Side-chain substitutions in an antibody Fv against Prp

The target is the ribosomal processing cysteine protease Prp from Mollicutes.

Target sequence: MIKIVIKYNDKNIEQFNISGHANAGPYGQDLVCAAITGIVSGALNALDINYRDKVRLEVLDNEVIIQALDLNDKHLQTMLNMLKIQIHTITTQYPKNTQFKEVS

Starting Fv: VH: QVQLVQSGAEVKKPGASVKVSCKAFGYTFTDAFIHWVRQAPGQGLEWVGWIYPGNGDTNYAQKFQGRVTMTRDTSISTAYMELSRLRSDDTAVYYCARQMKYNRRFDIWGQGTMVTVSS VL: DIQMTQSPSSVSASVGDRVTIACRASESVYINLNWYQQRPGKAPQLLIYAASRLHSGVPSRFSGSGSGTDFTLTINSLQPEDFATYYCQQSKSDSWTFGGGTKLEIK

Backbone model:
Amino acid sequence: MIKIVIKYNDKNIEQFNISGHANAGPYGQDLVCAAITGIVSGALNALDINYRDKVRLEVLDNEVIIQALDLNDKHLQTMLNMLKIQIHTITTQYPKNTQFKEVS
Amino acid sequence: QVQLVQSGAEVKKPGASVKVSCKAFGYTFTDAFIHWVRQAPGQGLEWVGWIYPGNGDTNYAQKFQGRVTMTRDTSISTAYMELSRLRSDDTAVYYCARQMKYNRRFDIWGQGTMVTVSS
Amino acid sequence: DIQMTQSPSSVSASVGDRVTIACRASESVYINLNWYQQRPGKAPQLLIYAASRLHSGVPSRFSGSGSGTDFTLTINSLQPEDFATYYCQQSKSDSWTFGGGTKLEIK
């Protein structure tokens, strides 16, 4: 089960928490994990290259944290919204393997 | 067990060069930065620079530009810091420290290497 | 480079005391601030990262606070092993600047 929690501050994305691992399961469940891992790994790299001073990134054993430190940077918010939509595209198609939650 | 093991103490004369090694154990060497930090006797910590072993990229503190070279050998999971044109005020303990690629902190430190520069 | 200023440079305290150590950045580092502990003759060890997050295995008597330019390390109920030098470090920019250190001595 892969869990995604997106925290908002007003209208702006403040934080992503991506946790859990895809079970060592059938071939189709590996594809869901691979898709989320690819999306998140690409986002980590793009944010680290372009917004290193304005984000906090954490890659822990069982969790990835992406936190916006400057909520007023519009280009950063655009990138974070792209990440949200990419993740949500996968979670909508595979609701049995994922949980997607937005909180304020 | 994750650890960084450094080469032994060095005694050098002014004008010489020194090369300190830092061997990584217990993690994928190419997944993390290696930073170098020095501490003169009785003084605080001073950042020297980093190398990213995955691609060999480096970044040096302005103070050390032109005198420091950081390299790595991925086949033996070892990073190196070479400091040239040594002066007496380069006498310090030199530490290597690990930063996992996205985690902006030094979570593992080597034991330190004393470099003494004296006439 | 971002300058980091620690105060005080040294402090004397007794076991059981509560101690605070200040760190100030020359410009905003948001929450990109780490604390390290260095016992005499040993390498530094990570204590706190992201201003307030305890590193794995660090006792809960340590806490960090602050954001922007002003940061505080607090040690509640000092233990004998806490007598060491403490360094803050900004991790916002690629200069990785340390504060000058605060030596915590037994009274």

All structures and binding effects here are computed rather than measured, and may be mistaken.

Step 1 makes H:F33Y and L:K92T (H: and L: mark the binder's heavy and light chains, each numbered sequentially; target residues have no prefix). The pair is predicted to strengthen binding. In CDR-H1, H:Phe33 has no steady partner, while tyrosine, longer by a hydroxyl, just reaches Asp48. In CDR-L3, threonine rests against Asp53 as lysine did. These small differences do not clearly explain the gain. The variant becomes the reference, the best design so far, on which further substitutions are made and judged.

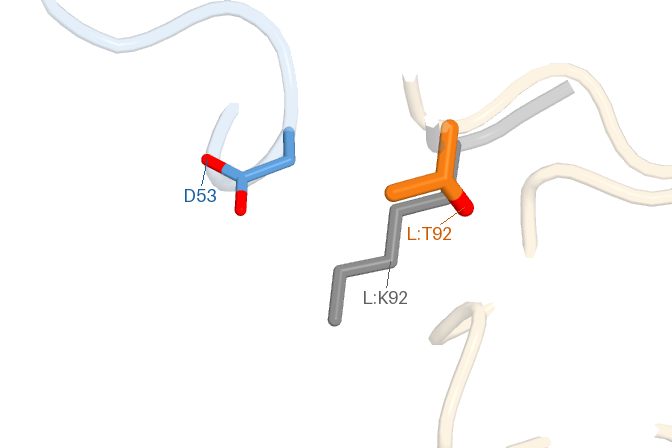
L:K92T beside Asp53, with the old side chain gray, the new one orange and the target blue. In every panel, a dashed line is a polar contact in that particular model; only those that persist from model to model count as bonds in the text.

Step 2 combines H:N103Y with L:Y49F and scores far below the reference. H:Asn103 in CDR-H3 hydrogen-bonds to the backbone of Val59, on a target strand, whereas framework residue L:Tyr49 only grazes Glu58. The variant cannot be placed reliably, so loss of that bond is a plausible cause but remains an inference.

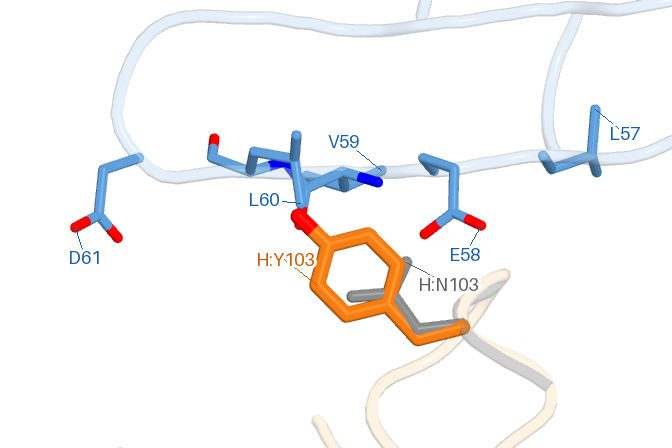
H:N103Y overlaid on the reference pose, near Leu57 through Asp61.

With H:N103R and L:Y30S, step 3 is expected to give a much weaker binder, and its pose is uncertain. Arginine puts a long, charged chain where compact asparagine meets Val59. Serine removes the CDR-L1 ring that lies against the loop residues Leu69 and Asp70. Either change could be responsible.

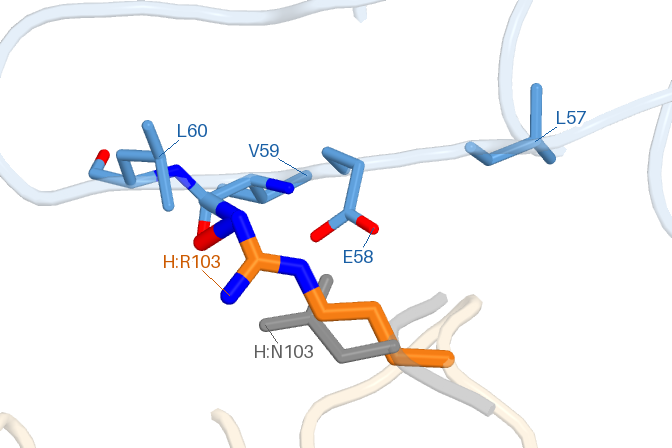
H:N103R with Leu57, Glu58, Val59 and Leu60.

Step 4 introduces H:K101Y and L:Y30F, and the modelled interface deteriorates sharply, leaving no dependable pose. H:Lys101 in CDR-H3 merely brushes Asn45, and phenylalanine keeps the ring that L:Tyr30 offers Leu69 and Asp70. These contacts do not account for so large a loss.

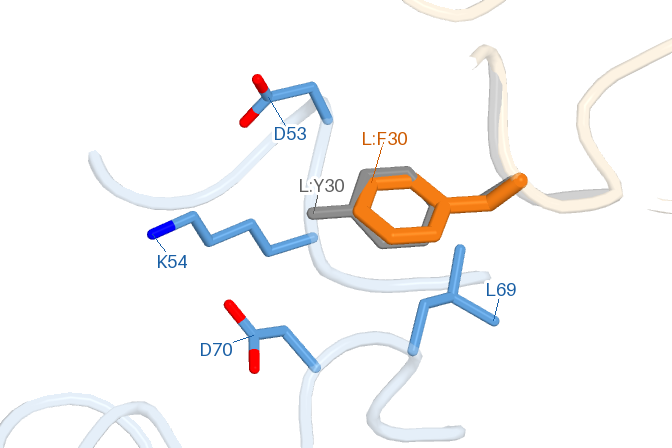
L:Y30F on the reference pose, with Asp53, Lys54, Leu69 and Asp70.

In step 5, H:Y102W and H:R105Y are predicted to weaken binding. Both lie in CDR-H3. Tryptophan covers the same patch as H:Tyr102: Leu44, Asn45 and Asp48 on a helix, and Leu57 and Val59 on a strand. The salt bridge from H:Arg105 to Glu58, however, becomes a hydrogen bond from neutral tyrosine. H:Asn103 and L:Tyr49 gain interactions with Glu58, while L:Tyr30 loses Leu69. The missing charge pair may be the cost, though the larger ring could also fit less well.

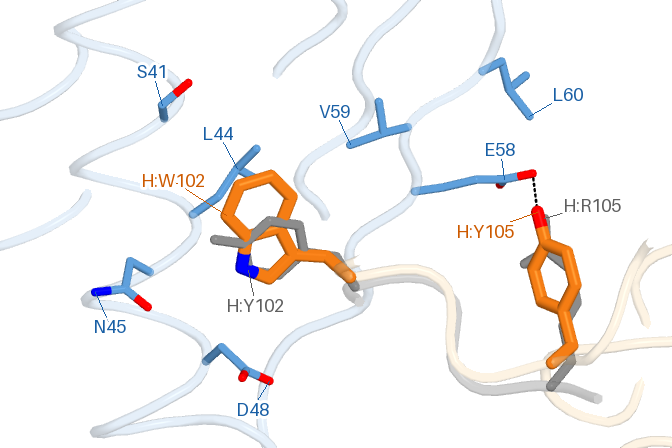
H:Y102W and H:R105Y among Leu44, Asn45, Asp48, Glu58 and Val59.

Step 6 introduces L:N32Q and L:R53F, and the modelled interface improves. L:Asn32 in CDR-L1 only skims Asp53, Val55 and Leu69. Glutamine, one methylene longer, hydrogen-bonds to the Val55 backbone and nestles against Leu69. In CDR-L2, L:Arg53 holds a positive charge near Arg56, whereas phenylalanine lies against that residue. Better reach and relief of repulsion may both contribute. Both substitutions enter the reference.

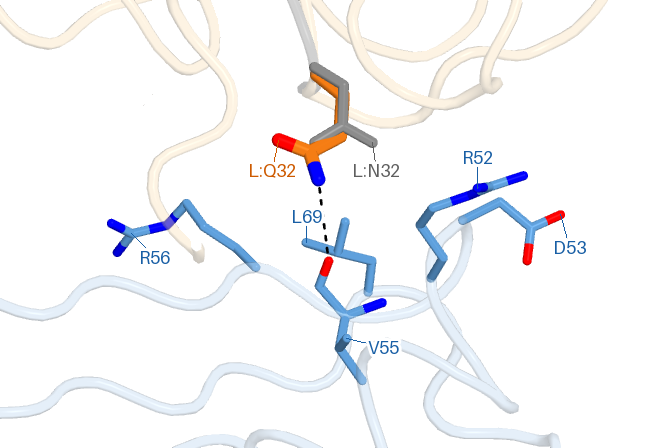
L:N32Q with Asp53, Val55, Arg56 and Leu69.

Step 7, H:Y102N with H:R105K, scores far below the new reference and has no trustworthy pose. Lysine keeps the charge that pairs with Glu58, but small, polar asparagine seems unable to replace a ring spanning Leu44, Leu57 and Val59. Lost hydrophobic packing is the likelier explanation.

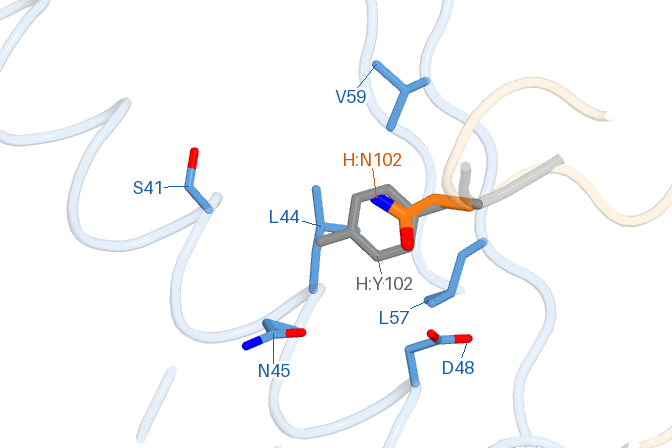
H:Y102N placed on the reference pose, facing Leu44, Asn45, Asp48, Leu57 and Val59.

L:I31Q and L:Q32F make up step 8, which is expected to yield a weaker binder. Both CDR-L1 positions still touch Leu69, and L:Gln31 adds a hydrogen bond to Gln67. L:Phe32 leans on Arg56 but gives up the bond to Val55. Elsewhere, H:Arg104 gains a hydrogen bond to the Arg52 backbone and L:Tyr30 loses Asp70. The new contacts apparently do not repay the lost ones.

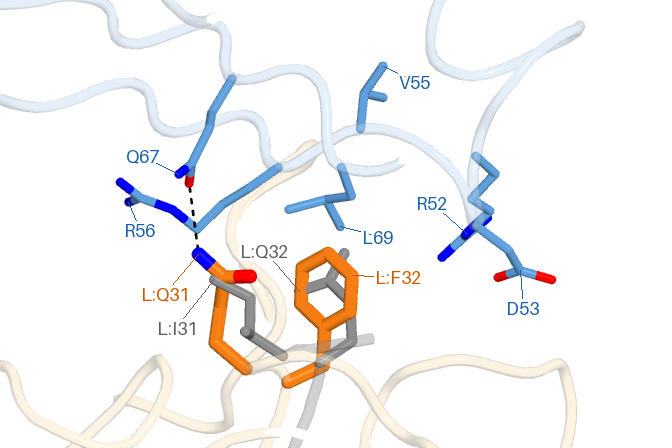
L:I31Q and L:Q32F near Val55, Arg56, Gln67 and Leu69.

Step 9 pairs H:N103P with L:I31L and is predicted to weaken binding greatly. No reliable pose emerges. Proline has neither a polar side chain nor a backbone NH, and it constrains the loop, so it could well break the bond to Val59. Leucine looks milder, keeping a hydrophobic group for Leu69, but its effect is not isolated.

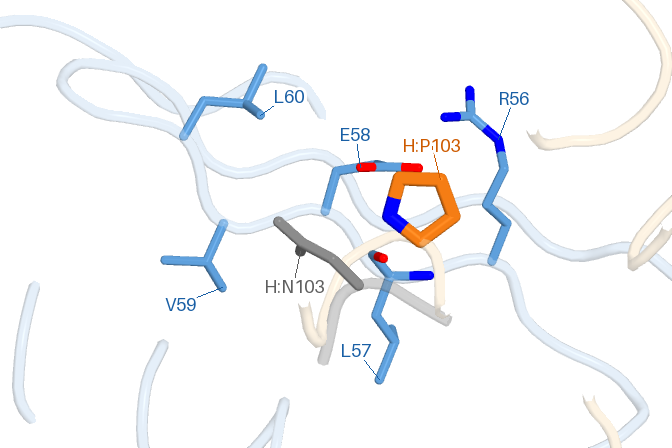
H:N103P superimposed on the reference pose, along Arg56 through Leu60.

In step 10, H:R105K and L:D94M together score below the reference. Lysine preserves the salt bridge to Glu58, and H:Asn103 and L:Tyr49 also settle against that glutamate. In CDR-L3, L:Asp94 forms a salt bridge with Arg52, which methionine reduces to simple packing, a possible reason for the decline. Since lysine can hold its bridge here, the much larger loss in step 7 probably owes more to H:Y102N.

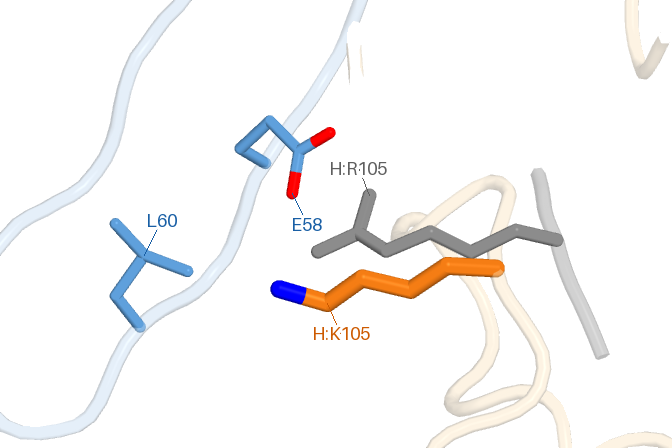
H:R105K beside Glu58 and Leu60.

Step 11 makes H:N103D and H:R104S, and a far weaker binder is expected. H:Arg104 lies against Arg52 despite their like charges, so serine would remove packing along with repulsion. Aspartate has nearly the shape of asparagine but lacks its side-chain hydrogen-bond donor, which the Val59 backbone may need. Without a dependable pose, both readings are tentative.

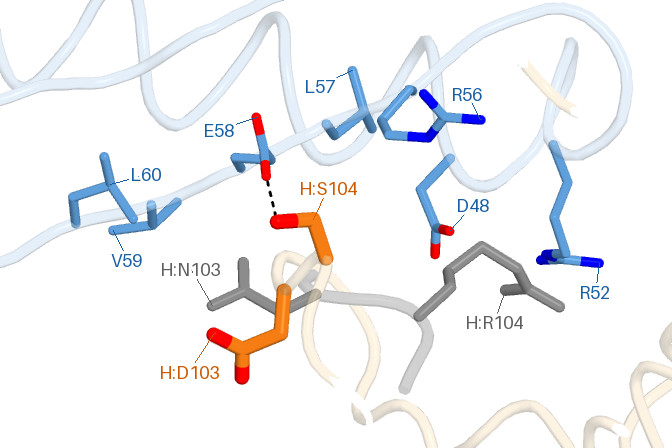
H:N103D and H:R104S with Asp48, Arg52, Glu58 and Val59.

Under H:N103I and L:Y30I, in step 12, the modelled interface deteriorates severely and the Fv's placement becomes uncertain. One isoleucine replaces the polar residue bonded to Val59, and the other replaces a ring that now touches Asp53, Leu69 and Asp70. A branched, nonpolar side chain may be a poor match for either role.

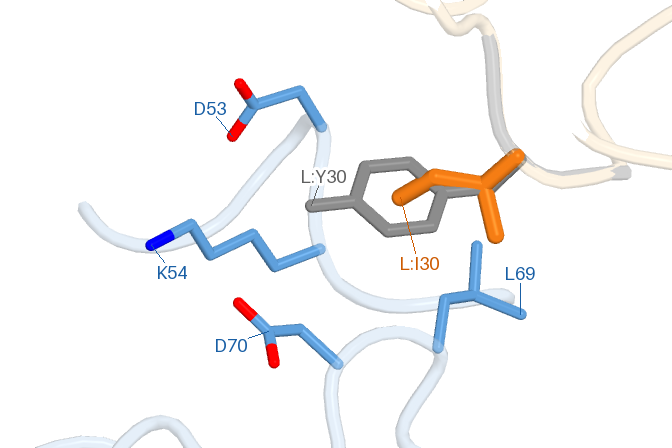
L:Y30I set on the reference pose, near Asp53, Lys54, Leu69 and Asp70.

Step 13 tries H:Y33R with H:Y102D, which is predicted to weaken binding drastically. Arginine might in principle suit nearby Asp48. Aspartate, though, would strip the ring from a largely hydrophobic patch and bring a negative charge toward that same Asp48. This fits step 7, although there is no reliable pose to confirm it.

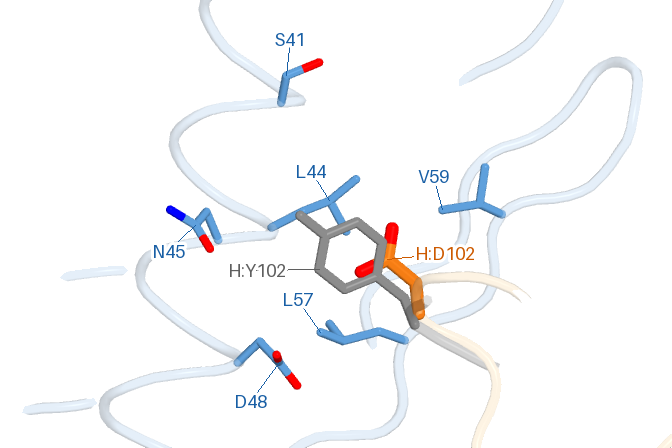
H:Y102D overlaid on the reference pose, with Leu44, Asn45, Asp48, Leu57 and Val59.

Step 14, L:Y49R with L:T92K, scores above the reference. Where L:Tyr49 hardly reaches Glu58, arginine lies along it and forms a salt bridge, joining H:Arg105. L:Lys92 restores the starting residue, exchanging threonine's hydrogen bond to the Asp53 backbone for packing against Asp53. L:Ile31 gains contact with Arg56, while L:Asp94 loses its bridge to Arg52. The added charge pair at Glu58 is a plausible source of the gain, though it is not tested alone. Both substitutions are kept.

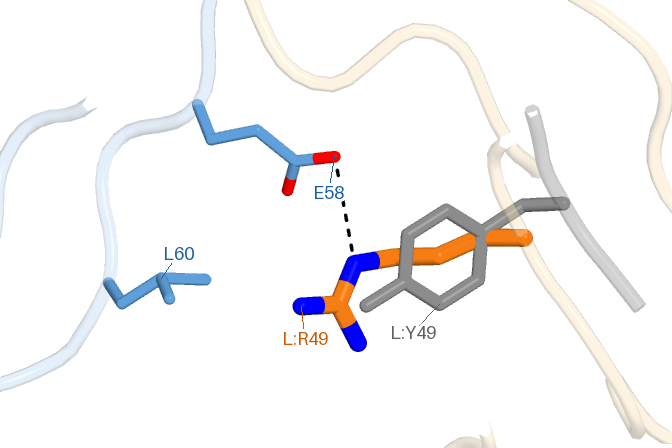
L:Y49R beside Glu58 and Leu60.

Step 15 brings in H:K101E and L:Q32Y, and the variant is expected to be a much weaker binder, with no settled pose. Glutamate reverses a charge at the rim, near Asn45. Tyrosine replaces the glutamine that bonds to Val55 and fits against Arg56 and Leu69. As in step 8, a ring may forfeit that bond, but step 4 suggests that H:Lys101 could matter too.

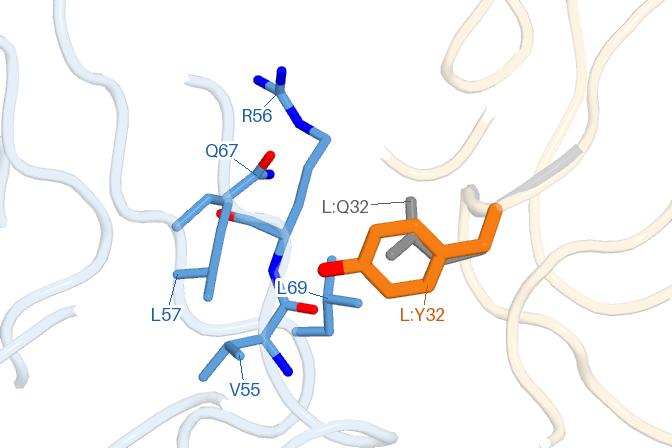
L:Q32Y on the reference pose, among Val55, Arg56, Leu57, Gln67 and Leu69.

The best design overall comes from step 14 and is predicted to bind far more strongly than the start. It carries H:F33Y, L:N32Q, L:Y49R and L:R53F.

Final Fv: VH: QVQLVQSGAEVKKPGASVKVSCKAFGYTFTDAYIHWVRQAPGQGLEWVGWIYPGNGDTNYAQKFQGRVTMTRDTSISTAYMELSRLRSDDTAVYYCARQMKYNRRFDIWGQGTMVTVSS VL: DIQMTQSPSSVSASVGDRVTIACRASESVYIQLNWYQQRPGKAPQLLIRAASFLHSGVPSRFSGSGSGTDFTLTINSLQPEDFATYYCQQSKSDSWTFGGGTKLEIK

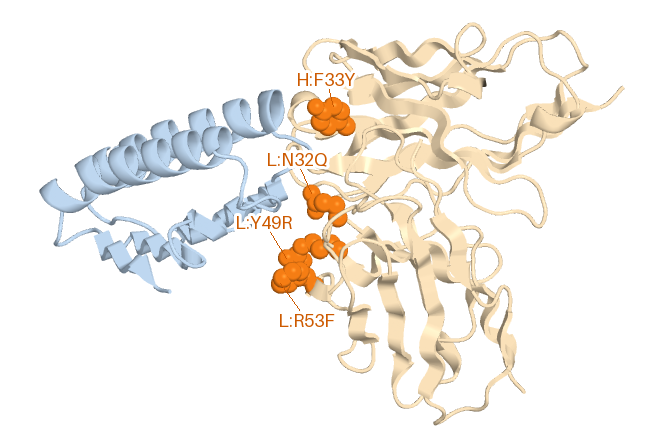
The final complex, with the target pale blue, the binder pale orange and side chains that differ from the start as orange spheres.

Against this target, the predictions favor an aromatic ring, as in H:Tyr102, across the patch around Leu44, Leu57 and Val59. They favor the neutral amides H:Asn103 and L:Gln32 for hydrogen bonds to the backbone of Val59 and Val55, and the positive charges of H:Arg105 and L:Arg49 around Glu58. L:Tyr30 and L:Ile31 supply hydrophobic cover for Leu69, while the long side chains of H:Arg104 and L:Lys92 rest on Arg52 and Asp53. An uncharged residue such as L:Phe53 appears preferable near Arg56, although it is not a main contact in the final model.

Because the substitutions come in pairs, each single-position preference is an inference. With that limit, the predictions argue against small polar or acidic replacements for H:Tyr102, rings in place of L:Gln32, removing positive charge beside Glu58, and exchanging H:Asn103, H:Lys101 or L:Tyr30.